# Antibody replacements at the interface with the Rrp4 S1 domain

The target was the S1 motif domain of exosome complex component Rrp4 from Methanothermus fervidus.

Target sequence: NDSVIGKVVDVKFARWIVDIRSPYSAILPVSEVIDKGKKNLEEIFGIGDTLFLKIIEVDEVKKVKLGLH

Starting antibody Fv, with heavy (HC) and light (LC) chains each numbered sequentially: VH: EVQLVQSGAEVKKPGESLKISCKGSGYTFTDDLTGWVRQMPGKGLEWMGLIEPKLGLTEYSPSFQGQVTISADKSITTAYLQWSSLKASDTAMYYCARIGQFPGSHYQSWGQGTLVTVSS VL: DIVMTQTPLSSPVTLGQPASISCRSSQSLYNPYGPTGLSWLQQRPGQPPRLLIYEVSNRASGVPDRFSGSGAGTDFTLKISRVEAEDVGVYYCMQNTQHPDTFGGGTKVEIK

A model of the two together, with the target as the first chain:
């Protein structure tokens, strides 16, 4: 239910690694961005892009799954 | 409990096709990656590749690119490893593993293995 | 590819004594975006691999505290403080910091 501003810092298999300026480890899975097909992830969001994202899940070890609004 | 259950041992001849399976249960199959690892007789472990099963996206080790096909059927929570034409050098134990998506991700759970024997 | 070199190849140890296994990577495994993807696996005779340690030093669920991991950069160590009979097997380090994932060659721990 919460939103966050994050910066893409790396692109890995099937997800973006996002810095949300916290000790939390955050990812944006490609499945939250597209619902079918294959795309080059860098063509959607690249390193350095600033994104306004929603928090889908936070676990007890400071790991955050992000999604689009 | 988390389980990965692989299909049974196979005895094949060179040139034959083969598709082996890995069924995950006890977790949300589409939230994690599934990887495949080869262990040749008496040897160590080799990473073959992995699949993101929600969209069917795959990544392969350069050593295995074009040699095998990794796929999944998310409706039955099953990943597959497939050869179109087996070679004697494909004789090995093949493991599947559940892999998390976060940085520093690790091979959390392993299947029991599928022994594939390819001989003339 | 990052080469993972394990020493020793074989570690015969007296029951109840410590064992130490070294893993060296051909390139730094420093990860600027999060934890270092360095894990230790145990493969008991006739069994699949089992995760022992992830992210260098974190024990996986159900792993006894006699197993510990440490290291940074290119040098990593798995220690067993008091070897028990059930610890016999082959131990592998594995990195997934850089594509492709790679494994060490294994270290056999056995009771002498």
């Amino acid at each position: 239910n919460d939103s966050v501003i994050g910066k893409v810092v790396d692109v890995k298999f099937a997800r973006w690694i996002v810095d949300i300026r916290s000790p939390y480890s955050a990812i944006l899975p490609v499945s939250e961005v597209i619902d079918k097909g294959k795309k080059n992830l860098e063509e959607i969001f690249g390193i350095g892009d600033t994104l306004f994202l929603k928090i889908i899940e936070v676990d007890e070890v400071k790991k955050v799954k992000l999604g689009l609004h | 409990e988390v389980q990965l259950v692989q299909s049974g041992a196979e005895v094949k001849k060179p040139g034959e096709s083969l598709k082996i399976s890995c069924k995950g249960s006890g977790y949300t199959f589409t939230d994690d990656l599934t990887g495949w690892v080869r262990q040749m007789p008496g040897k160590g472990l080799e990473w073959m590749g992995l699949i993101e099963p929600k969209l069917g996206l795959t990544e392969y080790s350069p050593s295995f690119q074009g040699q095998v096909t990794i796929s999944a059927d998310k409706s039955i929570t099953t990943a597959y490893l497939q050869w179109s034409s087996l070679k004697a050098s494909d004789t090995a134990m093949y493991y599947c593993a559940r892999i998390g998506q976060f940085p520093g991700s690790h091979y959390q759970s392993w299947g029991q293995g599928t022994l594939v024997t390819v001989s003339s | 590819d990052i080469v993972m070199t394990q020493t020793p190849l074989s570690s015969p140890v007296t029951l109840g004594q410590p064992a130490s296994i070294s893993c060296r990577s051909s390139q730094s495994l420093y990860n600027p975006y999060g934890p270092t993807g360095l894990s230790w696996l145990q493969q008991r005779p006739g069994q699949p691999p089992r995760l022992l340690i992830y992210e260098v030093s974190n024990r996986a669920s159900g792993v006894p505290d006699r197993f510990s991991g440490s290291g940074a950069g290119t040098d990593f160590t798995l220690k067993i403080s008091r070897v028990e009979a059930e610890d016999v097997g082959v131990y592998y380090c594995m990195q997934n910091t850089q594509h492709p994932d790679t494994f060490g060659g294994g270290t056999k721990v056995e009771i002498k």

All structures and effects on binding were predicted computationally, and none was measured.

## Heavy-chain loops and LC CDR1

In step 1, the binder bearing HC Leu55→Ile/His106→Glu was predicted to outperform the starting design and became the baseline. In CDR2, HC Ile55 retained packing against target Val30, Ser31 and Ile34 but lost Asp35. In CDR3, HC Glu106 formed a salt bridge with target Arg15, where histidine had made no lasting contact. The charge pairing may have helped, although neither replacement was tested alone.

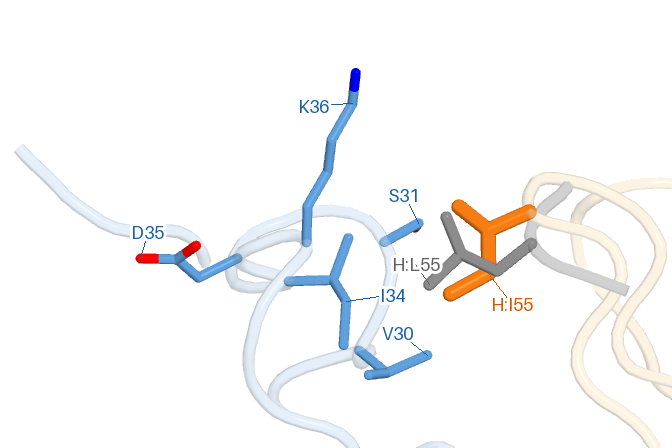
HC Leu55→Ile beside target Val30, Ser31, Ile34 and Asp35, with the old side chain gray, the new one orange and target residues blue. The close-ups each come from a single predicted structure, whose polar contacts are dashed; the text counts only contacts that most of the models share.

With HC Leu33→Phe/LC Gly34→Ile in step 2, the binder ranked above the baseline in predicted binding, and both replacements were kept. HC Phe33, in CDR1, extended leucine's contact with target Phe13 to Ala14 and Arg15. LC Ile34 reached target Asp10 and Ile17, which glycine had not engaged. The larger nonpolar side chains probably buried more surface, and the gain came despite loss of the HC Glu106 salt bridge.

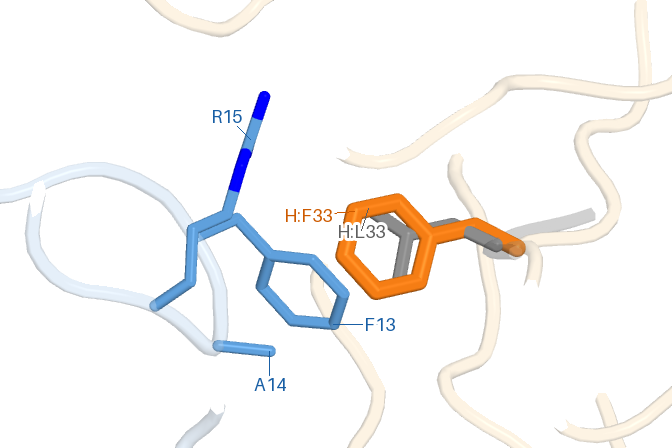
HC Leu33→Phe beside target Phe13, Ala14 and Arg15.

The modelled effect of HC Ile55→Pro/Glu106→Asp in step 3 was a much weaker interaction, and the pair was discarded. HC Pro55 gained target Lys36 but lost Ser31 and Asp35, both of which isoleucine contacted in this baseline. The shorter HC Asp106 lost a marginal contact with target Arg15. Proline's restricted backbone may have suited the CDR2 loop poorly.

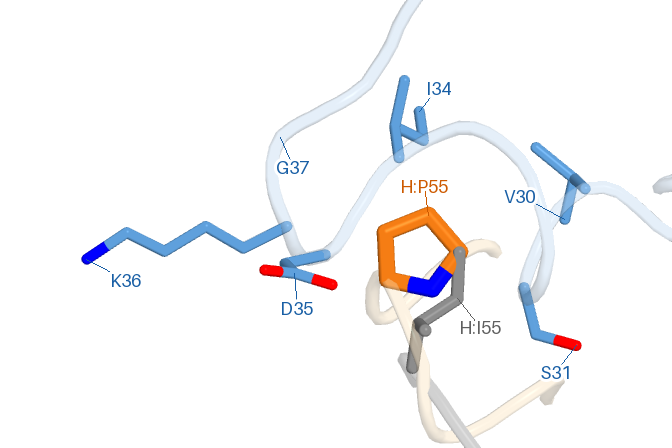
HC Ile55→Pro beside target Val30, Ser31 and Ile34 to Gly37.

Edited by HC Phe33→Glu/Phe102→Leu in step 4, the binder was expected to bind far less strongly, so the baseline stood. HC Glu33 formed a salt bridge with target Arg15, but the backbone hydrogen bond between HC Gln101 and that arginine disappeared. In CDR3, HC Phe102 had covered target Ser25, Ile27, Lys63 and Val64, whereas leucine reached only Lys63. The charge pair apparently could not make up for the aromatic packing.

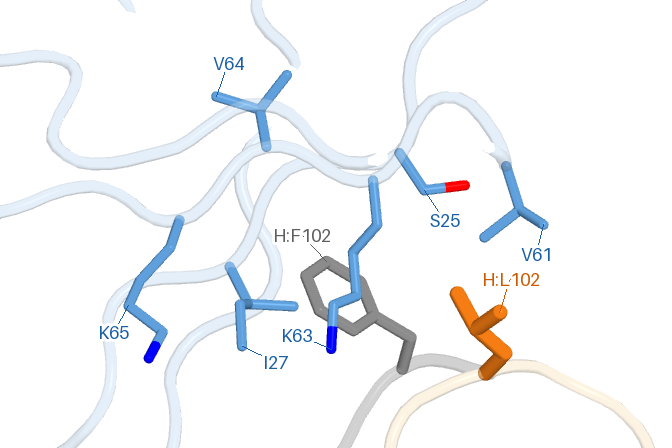
HC Phe102→Leu beside target Ser25, Ile27, Lys63 and Val64.

## The CDR3 loops

In step 5, the binder bearing HC Tyr107→Asp/LC Thr97→Asp/LC His99→Phe outperformed the baseline in the predictions and replaced it. LC Asp97 preserved threonine's backbone hydrogen bond with target Lys12 and added a salt bridge to it. LC Phe99 lost histidine's contact with target Phe13, and HC position 107 had no stable partner before or after. Pairing with the lysine was the most plausible benefit, though it was not isolated.

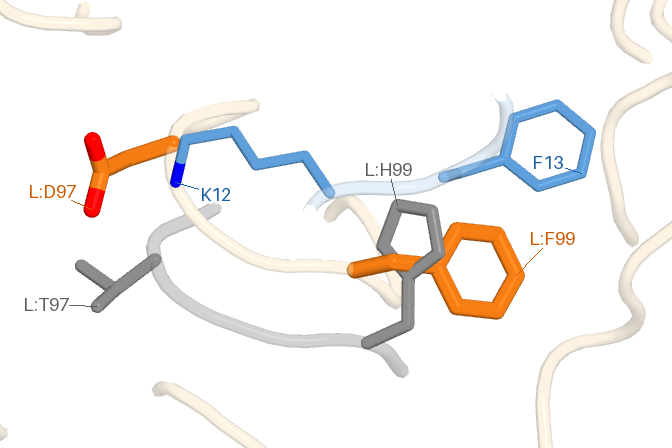
LC Thr97→Asp/His99→Phe beside target Lys12 and Phe13.

## Around target Phe13 and Val9

With HC Leu50→Ile/HC Glu59→Val/LC Tyr33→Thr in step 6, predicted binding fell below the baseline, which was retained. Both HC positions still lay against target Phe13. LC Thr33 kept target Val9 but lost tyrosine's packing against Asp19 and its backbone hydrogen bond with Ser25, suggesting that a small side chain could not span this strand surface.

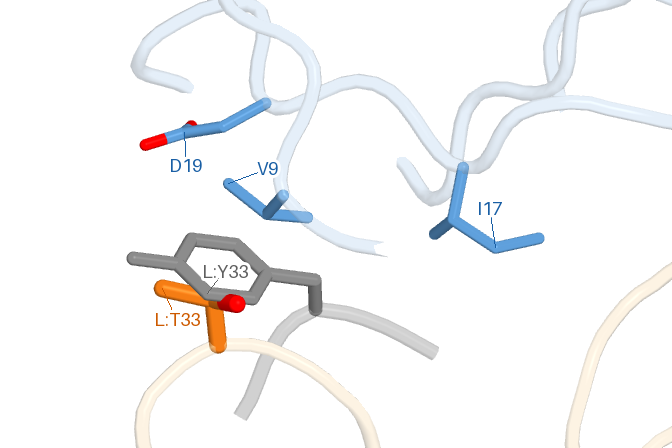
LC Tyr33→Thr beside target Val9, Ile17 and Asp19.

In step 7, HC Phe33→Trp/HC Leu57→Asp/LC Tyr33→Phe greatly weakened the computed interaction and was not kept. HC Trp33 and LC Phe33 preserved their predecessors' contacts. HC Asp57, however, exchanged leucine's contacts with target Phe13, Ala14 and Lys39 for Lys38, and the LC Asp97 salt bridge also disappeared. A carboxylate probably suited the nonpolar patch poorly, although tryptophan's bulk could have contributed.

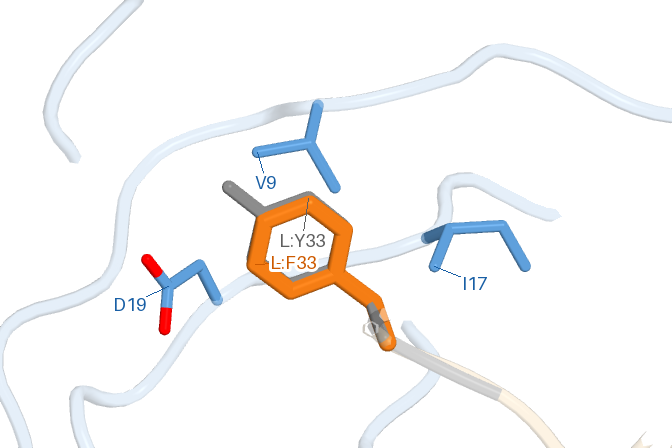
LC Tyr33→Phe beside target Val9, Ile17 and Asp19.

## HC positions 55 and 102

Edited by HC Phe33→Asp/Ile55→Leu/Phe102→Leu in step 8, the binder was predicted to bind less strongly and was set aside. HC Asp33 formed a salt bridge with target Arg15 but lost Ala14. HC Leu55 no longer reached target Lys36 or Gly37, and HC Leu102 lost target Ala26. Packing thus receded at every replaced position, and any of them could have been responsible.

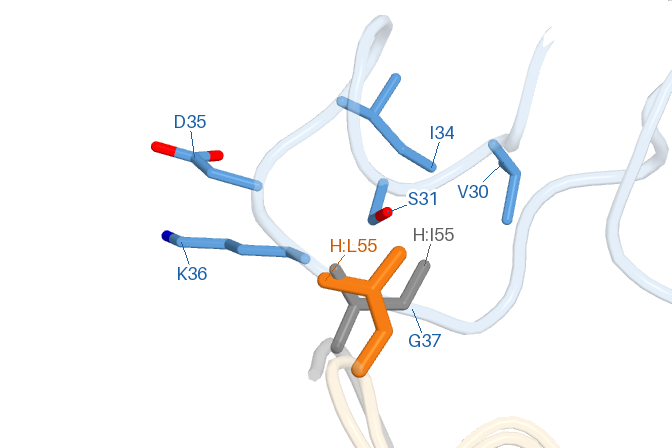
HC Ile55→Leu beside target Val30, Ser31 and Ile34 to Gly37.

In step 9, the binder bearing HC Ile55→Leu/HC Gln108→Met/LC Asp97→Ser was predicted to underperform the baseline, which remained in place. HC Leu55 lost only target Gly37 this time, and HC position 108 stayed out of steady contact. LC Ser97 kept the backbone hydrogen bond with target Lys12 but could not form the salt bridge, consistent with a role for negative charge there.

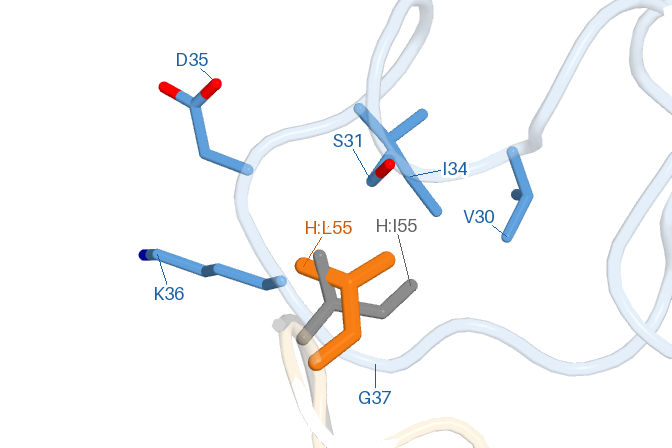
HC Ile55→Leu with target Val30, Ser31 and the loop from Ile34 to Gly37.

With HC Ile55→Thr/Phe102→Gln in step 10, the binder ranked below the baseline in modelled binding and was dropped. HC Thr55 made a backbone-to-backbone hydrogen bond with target Gly37 but lost Val30 and Ile34. HC Gln102 bonded to the backbone of target Val64 but lost Ser25 and Ala26. The new hydrogen bonds seemed a poor exchange for hydrophobic coverage.

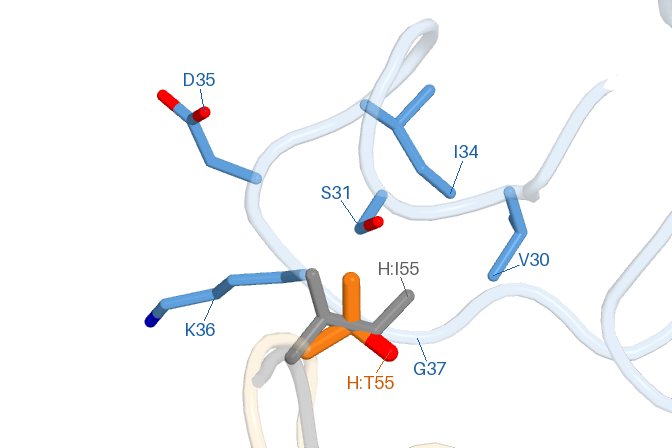
HC Ile55→Thr beside target Val30, Ser31 and Ile34 to Gly37.

The predicted effect of HC Thr58→Tyr/Phe102→Glu in step 11 was a weaker interaction, leaving the baseline unchanged. HC position 58 only grazed the target with either side chain. HC Glu102 stayed against target Ile27 and Lys63 but lost Ser25 and Ala26. It formed no salt bridge with the lysine, so its charge apparently offered little in return for the ring.

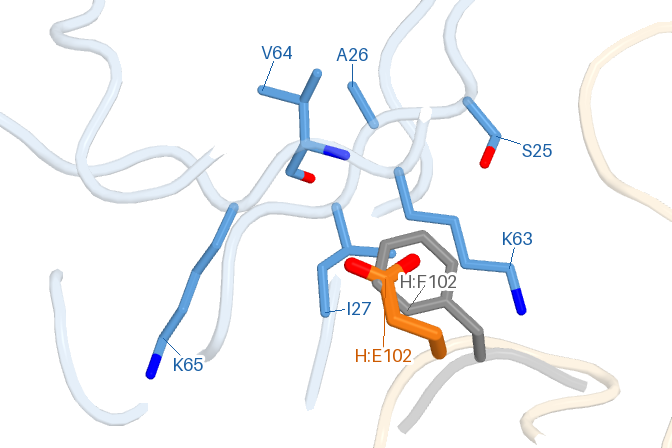
HC Phe102→Glu beside target Ser25, Ala26, Ile27 and Lys63.

## LC CDR1 and HC CDR2

Edited by HC Ile51→Leu/LC Tyr33→Trp in step 12, the binder was expected to bind about as strongly as the baseline and was not adopted. HC position 51 remained at the fringe of target Phe13. LC Trp33 reproduced tyrosine's contacts with target Val9, Asp19 and Ser25, and added a hydrogen bond to Asp19 without evident net benefit.

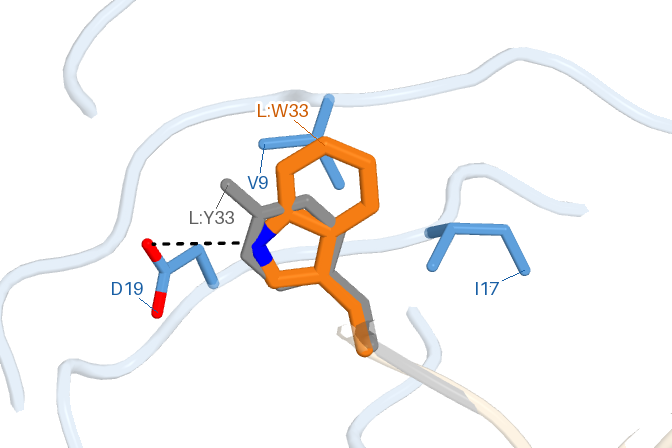
LC Tyr33→Trp beside target Val9, Ile17 and Asp19.

In step 13, the binder bearing LC Tyr33→Trp/Ile34→Leu was predicted to perform like the baseline, which was again kept. Tryptophan maintained tyrosine's contacts, and LC Leu34 lay against target Lys12 and Ile17 as isoleucine had. Although the LC Asp97 salt bridge was lost, these sites appeared to tolerate side chains of similar character.

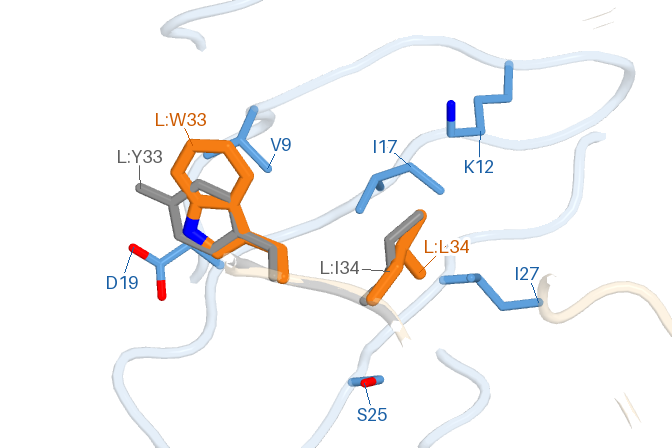
LC Tyr33→Trp/Ile34→Leu beside target Val9, Lys12, Ile17, Asp19 and Ser25.

With HC Leu50→Tyr/Ile51→Gly in step 14, computed binding ranked below the baseline, and neither replacement was retained. HC position 50 still packed against target Phe13, and HC position 51 still skimmed it, so the local contacts did not explain the decline. Elsewhere, HC Leu57 lost target Lys39 and LC Ile34 lost target Lys12, possibly reflecting a shifted fit.

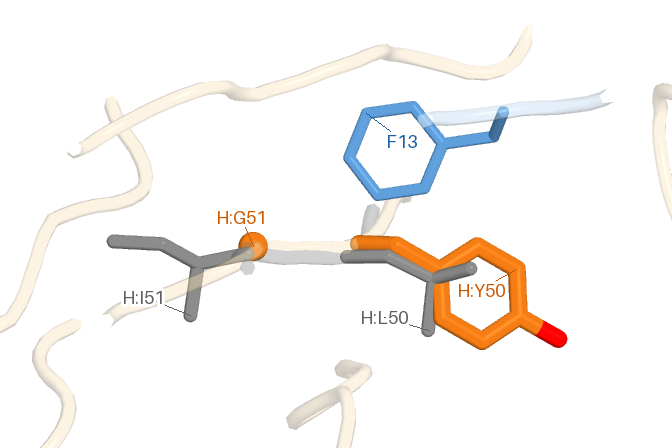
HC Leu50→Tyr/Ile51→Gly beside target Phe13.

In step 15, HC Lys54→Tyr/LC Ile34→Asp weakened the predicted interaction and was discarded. HC Tyr54 contacted target Ser31 as lysine had, although HC Ile55 lost that serine. LC Asp34 traded packing against target Lys12 and Ile17 for a hydrogen bond with Ser25. This suggested that the site preferred a hydrocarbon side chain to a short, charged one.

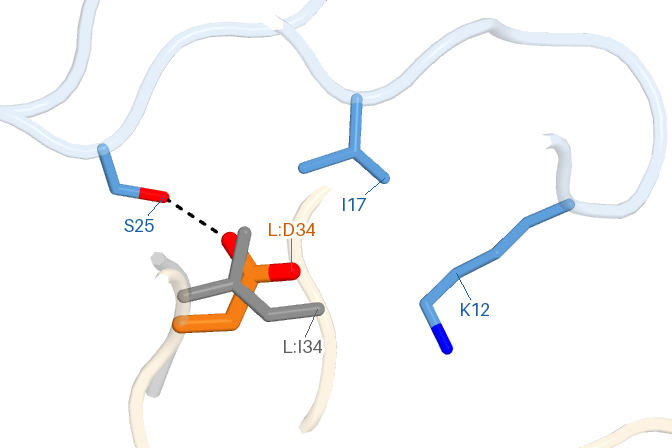
LC Ile34→Asp beside target Lys12, Ile17 and Ser25.

## Around target Arg15, Lys63 and Lys12

Edited by HC Phe33→Asp/Phe102→Val in step 16, the binder was predicted to bind much less strongly, and the baseline stood. HC Asp33 again paired with target Arg15 while losing Ala14. HC Val102 retained only target Lys63, giving up Ser25, Ala26 and Ile27. The decline was milder in step 8, where HC Leu102 still reached that strand, hinting that its coverage mattered.

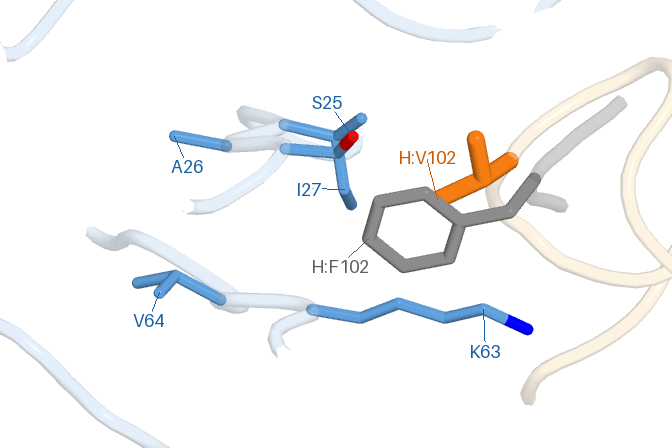
HC Phe102→Val beside target Ser25, Ala26, Ile27 and Lys63.

In step 17, the binder bearing LC Ile34→Arg/Asp97→Val underperformed the baseline by a wide predicted margin and was not kept. LC Arg34 retained target Ile17 but lost Lys12, while LC Val97 lost both the salt bridge and the backbone hydrogen bond to that lysine. Adding a positive charge while removing a negative one probably made this region unfavorable for target Lys12.

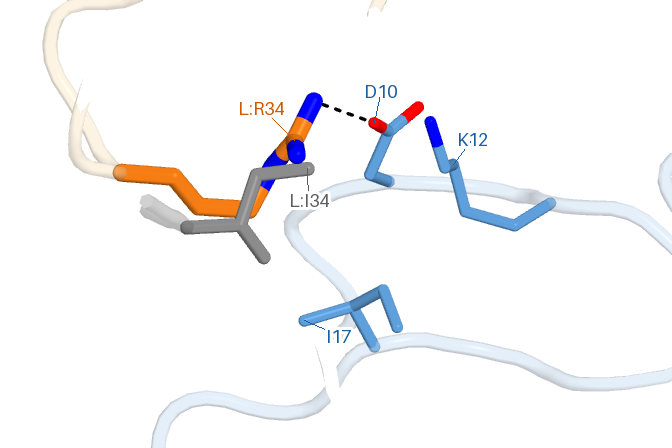
LC Ile34→Arg beside target Asp10, Lys12 and Ile17, with the old binder superimposed on the new pose.

## The complete interface

The best design overall came from step 5 and carried HC Leu33→Phe/Leu55→Ile/His106→Glu/Tyr107→Asp and LC Gly34→Ile/Thr97→Asp/His99→Phe. It was predicted to bind far better than the starting antibody, and its interface was modelled with confidence.

Final sequence: VH: EVQLVQSGAEVKKPGESLKISCKGSGYTFTDDFTGWVRQMPGKGLEWMGLIEPKIGLTEYSPSFQGQVTISADKSITTAYLQWSSLKASDTAMYYCARIGQFPGSEDQSWGQGTLVTVSS VL: DIVMTQTPLSSPVTLGQPASISCRSSQSLYNPYIPTGLSWLQQRPGQPPRLLIYEVSNRASGVPDRFSGSGAGTDFTLKISRVEAEDVGVYYCMQNDQFPDTFGGGTKVEIK

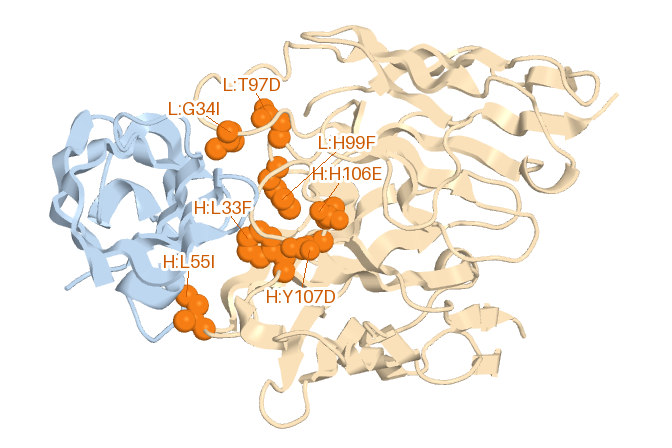
The final complex, with the target pale blue, the binder pale orange and side chains that differ from the start as orange spheres.

Because replacements were always tested in groups, the preferences at single positions remained inferences. On the heavy chain, the predictions favored phenylalanine at position 33 over target Phe13, Ala14 and Arg15, and at position 102 across target Ser25 to Ile27 and Lys63. They also favored HC Ile55 against target Val30, Ser31 and the following loop, with HC Leu50 and Leu57 around target Phe13. On the light chain, they favored tyrosine or tryptophan at position 33 over target Val9 and Asp19, isoleucine or leucine at position 34 against target Lys12 and Ile17, and aspartate at position 97 to pair with target Lys12.

The predictions disfavored designs with acids at HC position 33 or 57, smaller or polar residues at HC position 102, proline or threonine at HC position 55, or either charge at LC position 34. Overall, they favored broad nonpolar coverage, with salt bridges and hydrogen bonds added where they did not cost packing.